Designing a minibinder against a DUF7344 protein

A phenylalanine on a target helix is the landmark of this site, with aliphatic side chains nearby and charged ones around the edge. The target is a DUF7344 domain-containing protein from Halobacteriales, and the binder is a 68-residue helical miniprotein. All structures and changes in binding here come from computer prediction, with nothing measured at the bench.

Target: MSDVSLDSTDGRSGTDSPDAAPPVTPDTAFAALADQRRRIVATALREHTGDTMAIEALVDYVVSQGAPSGSTRRHAHTSIADVELPKLDDWSLVEYDSARKTVRYVASPLVEGLLAQITEHDDR

Starting binder: SLEEIVKELPKDEETQKFLIWMIREAYKSAGKEQREMIKSFLRRLIKELRNYGGKFDKFIKEAEKIIN

In silico complex, binder last:
């Protein structure tokens, strides 16, 4: 079954599995998006046109957005792979496969709404 | 957990304002059930933040406006 990383608003029938996380809660969404680096990561994954994104491509995107502290690509890679993606995976915002070095965005109405508002706010 | 969320909260005033803005926008666009979840979250968060010696007083004031 092709499981699109589509909305999870009312997709309860598709969530019968044991790890079918409850919808992303406000607690989780706000914690995840409070950090600027995680917002950049989430935006990259949301805009990615494939099913999964390679970690190397994600790191390249984050570096291209101008690391604020002048951190190296190696530091960005470590932060993303070892800190940010595991946190986002624990919060069910992504599905992180560290063995295959891929990540998939898990869409939710709350996170979609927040990212859209954040983008509009930053442009203004 | 709530303790993890407090660790993720920004220490600087500008980022705290951003978080409040984000919560307010989510609340304004949420349906009734999600609004109650946001209010429940904010009540729990405010209770925890009061343990930090006034460090989050501005944040608490703004969050209380959302609940009320």
């Amino acid at each position: 079954m092709s499981d699109v990383s589509l909305d999870s608003t009312d997709g309860r029938s598709g969530t019968d599995s044991p790890d079918a996380a409850p919808p992303v809660t406000p607690d989780t969404a706000f914690a995840a998006l409070a950090d600027q680096r995680r917002r950049i990561v989430a935006t990259a994954l949301r805009e990615h046109t494939g099913d999964t994104m390679a970690i190397e491509a994600l790191v390249d995107y984050v570096v291209s957005q101008g690391a604020p502290s002048g951190s190296t690509r190696r530091h960005a890679h470590t932060s993303i792979a070892d800190v940010e993606l595991p946190k986002l995976d624990d919060w069910s915002l992504v599905e992180y496969d560290s063995a295959r070095k891929t990540v998939r965005y898990v869409a939710s109405p709350l996170v979609e709404g927040l990212l859209a508002q954040i983008t509009e706010h930053d442009d203004r | 957990s709530l303790e993890e969320i407090v660790k993720e909260l920004p220490k600087d005033e500008e980022t705290q304002k951003f978080l409040i803005w984000m919560i307010r926008e989510a609340y304004k666009s949420a349906g009734k059930e999600q609004r109650e979840m946001i209010k429940s979250f904010l009540r729990r968060l405010i209770k925890e933040l009061r343990n930090y010696g006034g460090k989050f007083d501005k944040f608490i004031k703004e969050a209380e406006k959302i609940i009320n």

Binder helix 2 surrounds target F30 with L19, M22, I23 and A26, while its F18 and W21 reach target I118. From helix 3, binder F41 also meets F30, and R44 forms a salt bridge with target D27. On helix 1, binder I5 rests against target D27 and A31. Mutations always refer to the binder, and each mutant is built from and compared with the best design so far, the incumbent.

The E8Q mutant is predicted to bind more strongly than the starting design. Binder E8 forms salt bridges with target R38 and K87 and lies against W91, whereas neutral Q8 only grazes A31 and R38. Binder M22 also loses target I118. These losses do not explain the gain, but E8Q is carried forward.

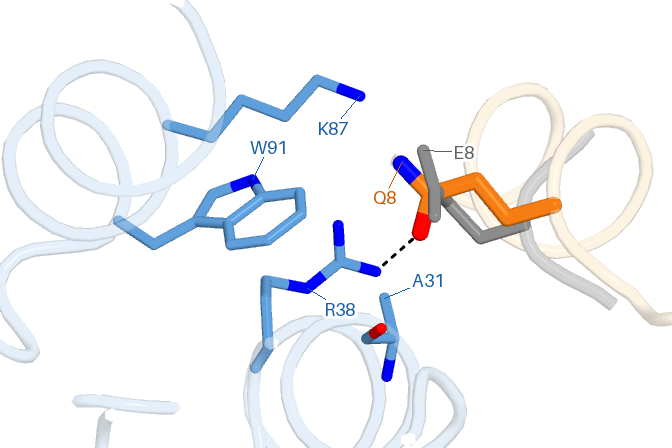
E8Q near target A31, R38, K87 and W91, with the old side chain gray, the new one orange and target residues blue. In every panel, a dashed line is a polar contact in that particular model; the text counts only contacts that most of the models share.

A26Q is classed as strongly affinity-reducing in the prediction. The small alanine on helix 2 sits against target F30, and with glutamine the binder has no reliable placement. The longer, polar side chain may be hard to accommodate in this design.

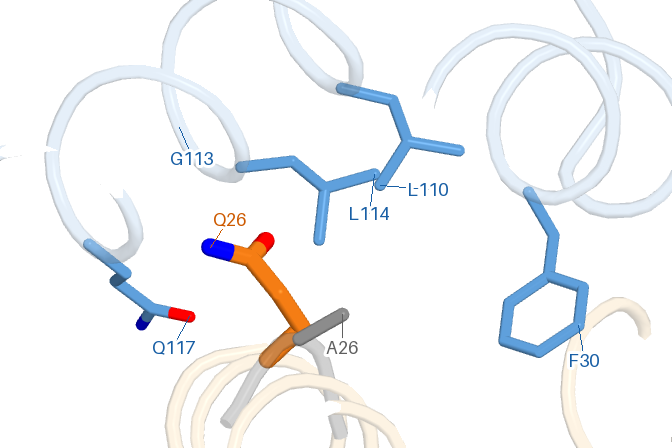
A26Q with target F30, L110, G113, L114 and Q117.

Here is what S1N+L19R+I23M does: it sharply lowers predicted affinity. Binder S1 lightly touches target D27 and T28, L19 brushes F30 and A34, and I23 leans on F30. The mutant cannot be placed with confidence. A charge beside the aromatic ring is a plausible culprit, though it is not tested alone.

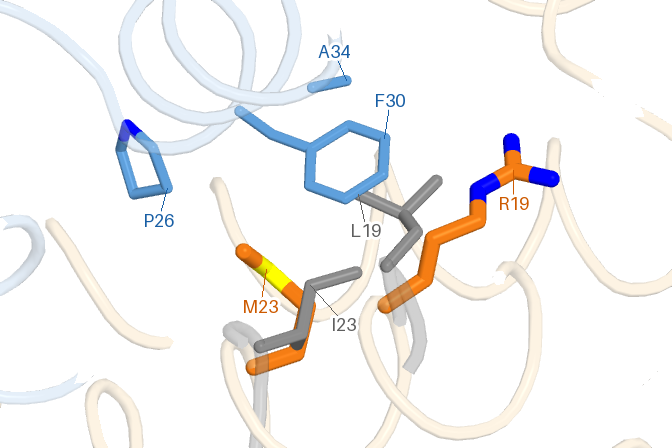
L19R and I23M with target P26, F30 and A34.

For I5T, predicted binding deteriorates greatly. Isoleucine covers target D27 and A31, and threonine leaves the complex unresolved. At this stage, helix 1 may depend on the larger hydrophobic side chain.

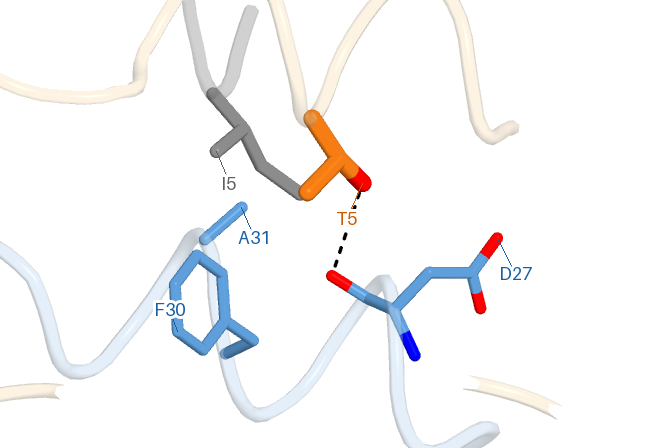
I5T with target D27, F30 and A31.

E25G seems, in the model, to bind less strongly than the incumbent. Either residue only skims target Q117, but the binder shifts. Its M22 and A26 leave target F30 for I118 and L114 respectively, and its F41 gains P26. Poorer coverage of F30 may account for the decline.

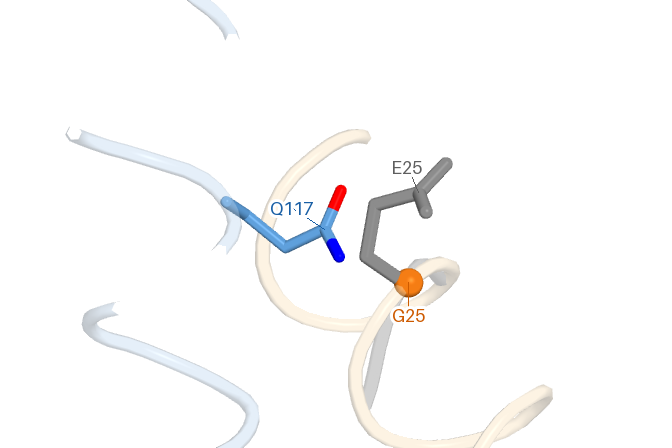
E25G near target Q117, with the old binder laid onto the new pose.

Q8G+I23M+R44A falls in the strongly affinity-reducing class, as computed. It removes a faint contact with target A31 and R38, alters a partner of F30 and deletes the arginine paired with D27. No dependable structure emerges, and any of the three could be responsible.

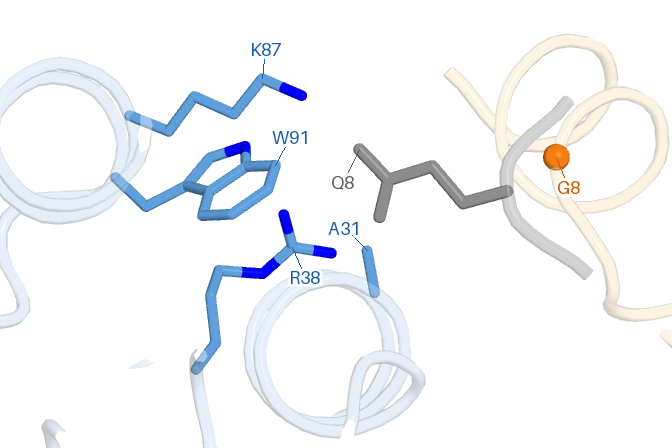
Q8G with target A31, R38, K87 and W91.

E4Q+I5K+A26V greatly lowers predicted affinity. In the incumbent, these positions meet target W91, D27 with A31, and F30, respectively. The mutant's placement is uncertain. Lysine puts charge where isoleucine supplies a greasy surface, and branched valine may crowd F30.

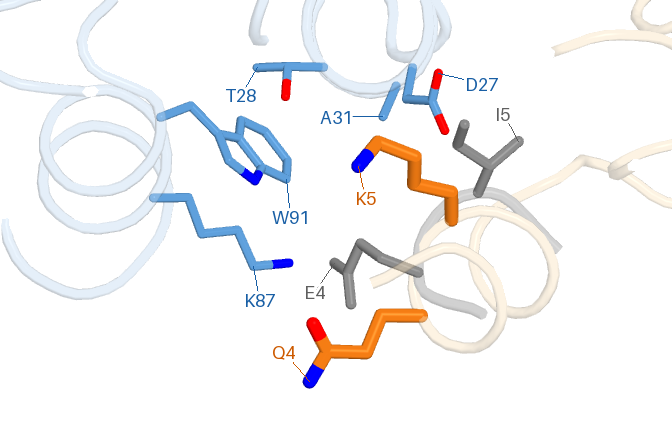
E4Q and I5K, laid onto the earlier pose, with target D27, T28, A31, K87 and W91.

With E4D+Q8E+F18V, binding is expected to deteriorate severely, and the model settles on no clear arrangement. The mutations shorten the side chain beside target W91, restore the original glutamate near R38 and remove the ring lying against R39 and I118. Valine probably cannot span that gap, although its effect is not isolated.

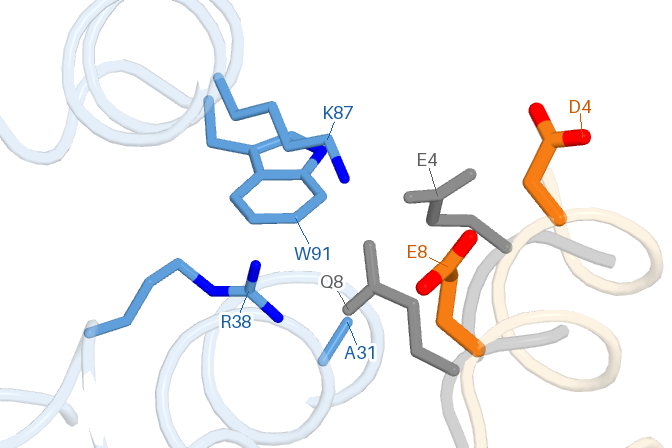
E4D and Q8E, laid onto the earlier pose, with target A31, R38, K87 and W91.

The E4R+I23M+R44Q mutant appears in the prediction to bind far less strongly, with no trustworthy pose. Binder E4 lies against target W91, near K87, where arginine could be repelled. Glutamine cannot reproduce the salt bridge to target D27, and the isoleucine beside F30 changes too.

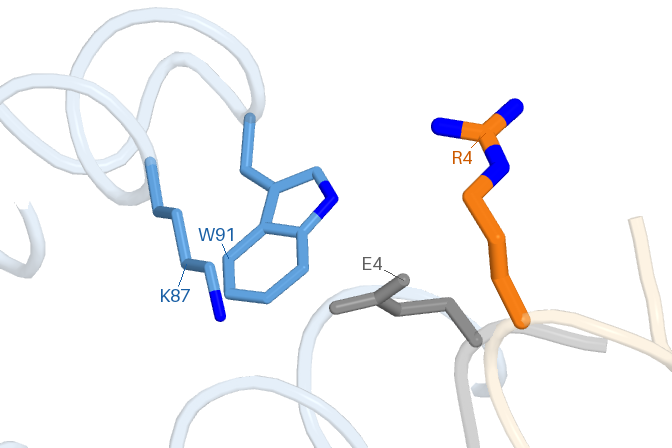
E4R, laid onto the earlier pose, with target K87 and W91.

The computed verdict on E4L+I23F+R44K is strongly affinity-reducing. The positions facing target W91, F30 and D27 change again, and the complex is again unresolved. Keeping position 23 hydrophobic and position 44 positive is not enough here, so shape, or the acid at position 4, may matter.

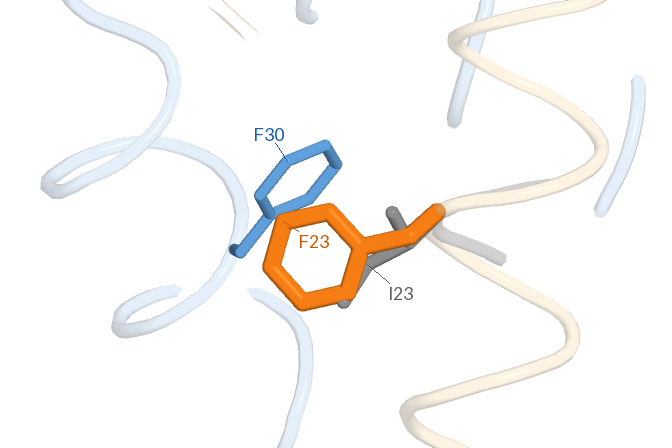
I23F, laid onto the earlier pose, with target F30.

F18E+I23M+A26V cuts predicted affinity steeply. An acid replaces the ring against target R39 and I118, while two neighbors of F30 change shape. Glutamate could in principle pair with R39, but it is a poor cover for isoleucine, and no convincing complex results.

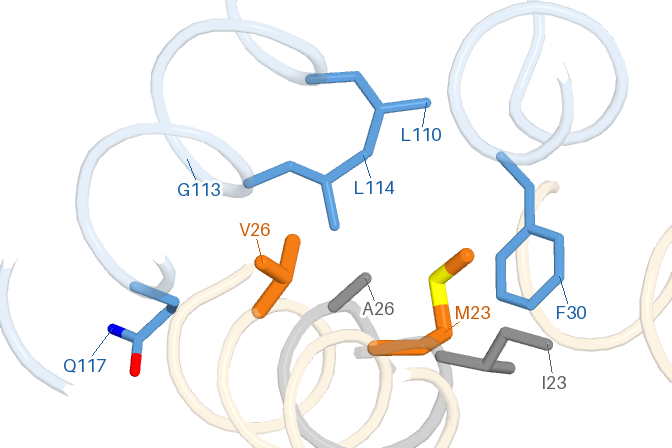
I23M and A26V with target F30, L110, G113, L114 and Q117.

For I5S+Q34N+I38A, modelled binding falls off badly. All three side chains shrink, at positions touching target D27 and A31, L110, and P26, respectively. The binder finds no firm placement, perhaps because helices 1 and 3 lose packing surface together.

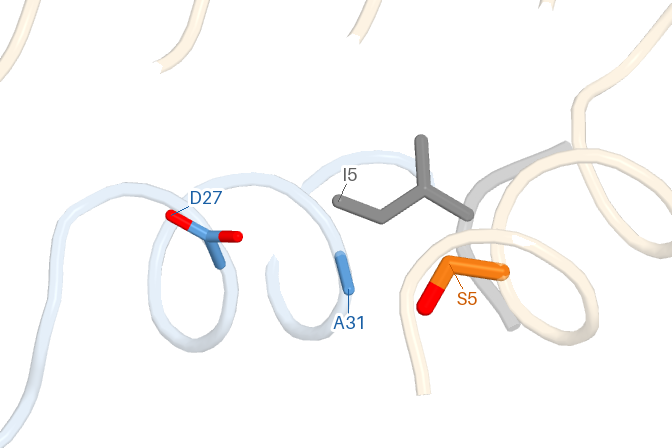
I5S, laid onto the earlier pose, with target D27 and A31.

It seems that S1P+Q8E+S40D binds more strongly than the incumbent, at least in the model. Proline at the binder's tip rests against target D27 and T28, which serine only brushes. The restored E8 lies along target A34 and D35, despite sharing the charge of D35, and binder K11 gains a salt bridge to D35. Binder D40 has no lasting target contact. A better seated helix 1 may explain the gain, but the credit is shared, and all three mutations are carried forward.

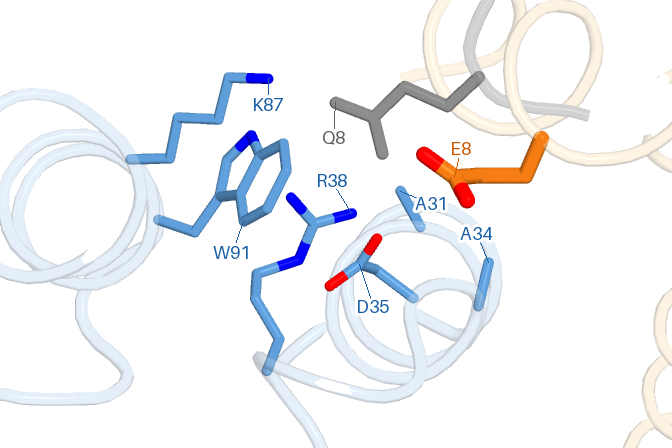
Q8E with target A31, A34, D35, R38, K87 and W91.

W21F+A26Q+Q34M is classed as affinity-reducing by the prediction. Binder Q26 lies along target L110, G113, L114 and Q117, with hydrogen bonds to Q117 and the G113 backbone, and M34 reaches L110. However, W21 covers target Q117, I118 and H121, whereas F21 only grazes Q117. Binder F18 gains H121 and M22 gains I118, but M22 and I38 lose F30, and the K11 salt bridge disappears. The smaller ring may cost more than the additions return.

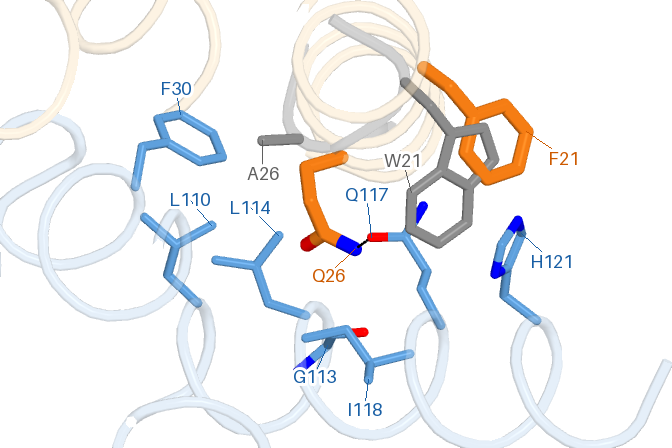
W21F and A26Q with target F30, L110, G113, L114, Q117, I118 and H121.

Here is the effect of E25G+A26Q+Q34M: it raises predicted affinity. Binder Q26 makes the same two hydrogen bonds while touching target F30, L110, G113 and L114, and M34 again meets L110. G25 gives up most of the glutamate's contact with Q117, but the binder's W21 backbone now hydrogen-bonds to that residue. Binder L19 gains F30, while K11 loses its salt bridge. E25G and A26Q each fare poorly alone in an earlier background, so perhaps glycine makes room for glutamine here. This mutant becomes the incumbent.

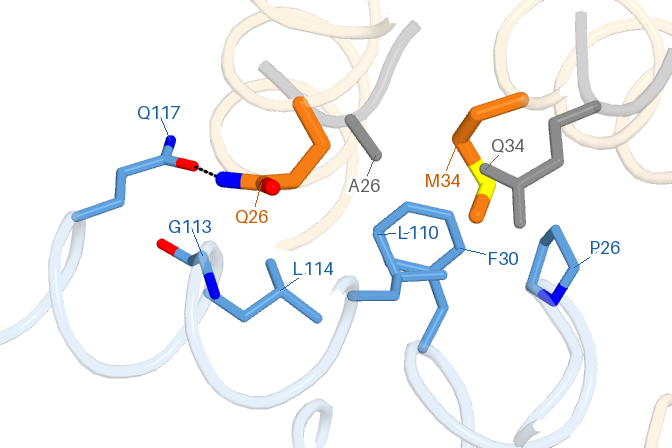
A26Q and Q34M with target P26, F30, L110, G113, L114 and Q117.

For I5R, binding is predicted to weaken. Isoleucine now contacts target F30 and A31, whereas arginine lies against D27 and T28 and hydrogen-bonds to T28. The polar contact apparently does not repay leaving the hydrophobic patch.

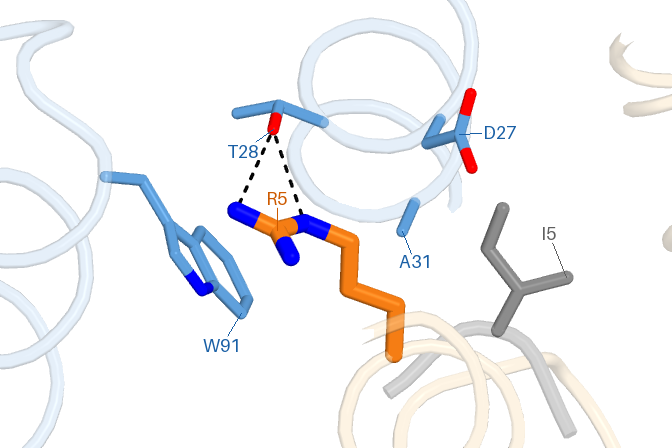
I5R with target D27, T28, A31 and W91, with the old binder laid onto the new pose.

E8D+L19M+I23E looks far weaker than the incumbent in the prediction, and its pose is unreliable. Position 8 stays acidic near target D35, while both other mutations alter partners of F30. Burying a carboxylate against that ring is the likeliest cost, though this is an inference.

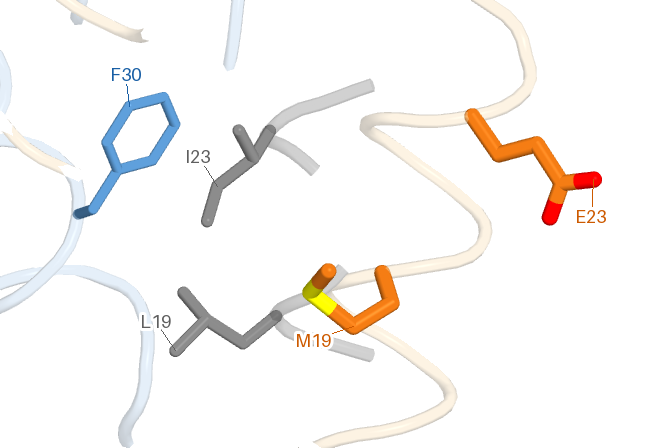
L19M and I23E, laid onto the earlier pose, with target F30.

P1L+E8I+F18Y is computed to be strongly affinity-reducing. It replaces the proline against target D27, removes the like charge beside D35 and adds a hydroxyl to the ring meeting R39 and I118. The complex cannot be modelled with confidence, and the old contacts do not reveal why.

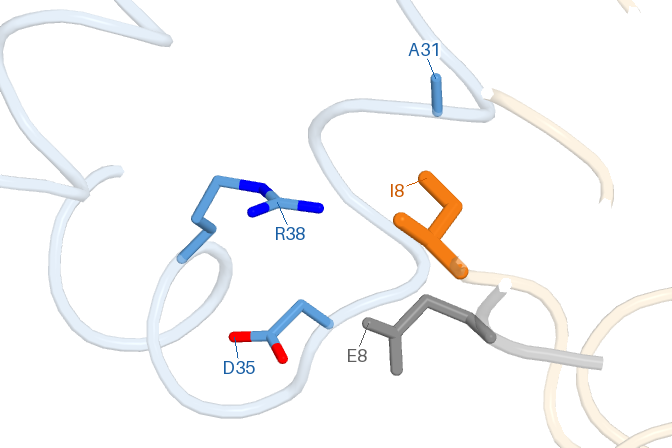
E8I, laid onto the earlier pose, with target A31, D35 and R38.

I5T+P10K+S29R raises predicted affinity. Isoleucine's contact with target F30 and A31 gives way to threonine's light touch on those residues and D27. Binder K10 has no stable target contact, and R29 only skims G113. Binder E8 settles against target D35 and K11 regains its salt bridge there, although K7 nears the like-charged K87 and Q26 leaves F30. I5T alone is very damaging in an earlier background, so context matters: replacing proline may let helix 1 sit differently. All three mutations are kept.

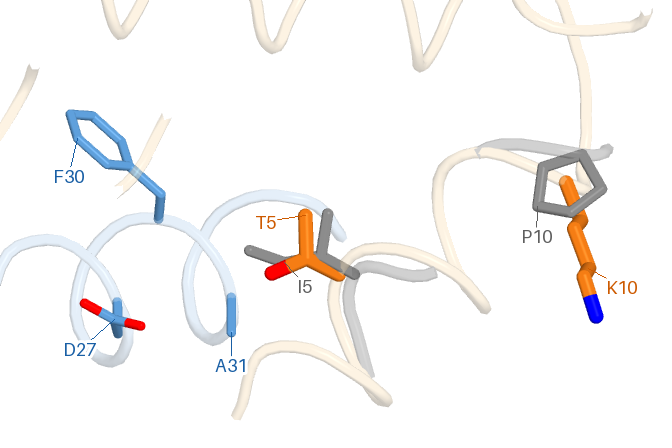
I5T and P10K with target D27, F30 and A31.

This mutant is the best design overall, with a confidently modelled interface and predicted binding far better than at the start. It carries S1P+I5T+P10K+E25G+A26Q+S29R+Q34M+S40D.

Final binder: PLEETVKELKKDEETQKFLIWMIRGQYKRAGKEMREMIKDFLRRLIKELRNYGGKFDKFIKEAEKIIN

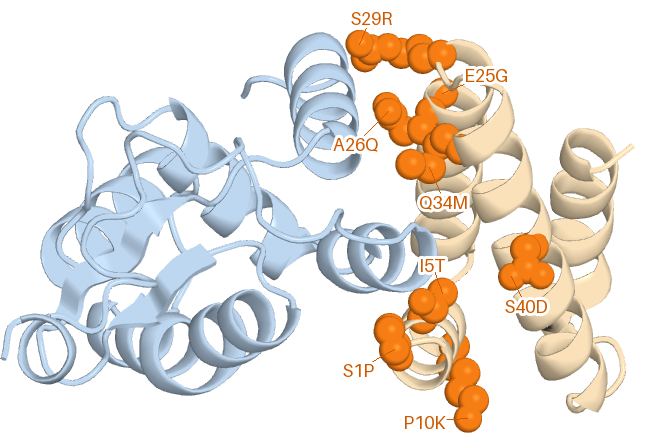
The final complex, with the target pale blue, the binder pale orange and side chains that differ from the start as orange spheres.

The predictions favor hydrophobic cover for target F30, supplied by binder L19, I23 and F41, with M22 against nearby L33, L114 and I118. They favor the large rings of binder F18 and W21 around target I118, and M34, M37 and I38 around target P26. Glutamine at binder position 26 offers hydrogen bonds to target G113 and Q117, but is favored only in combination, with G25, M34 and W21 present.

At the rim, the preferred design uses complementary charges: binder E4 with target R38 and K87, E8 with R38, K11 with D35, and R44 with D27. Position 8 can do without its charge in some backgrounds, and position 5 takes isoleucine or, in the final context, threonine. The predictions argue against charged residues at binder positions 5, 19 and 23, smaller side chains at 18 and 21, and replacing E4, I23 or R44. Most of these cautions come from combined mutations, so they apply more securely to the combinations than to any one residue.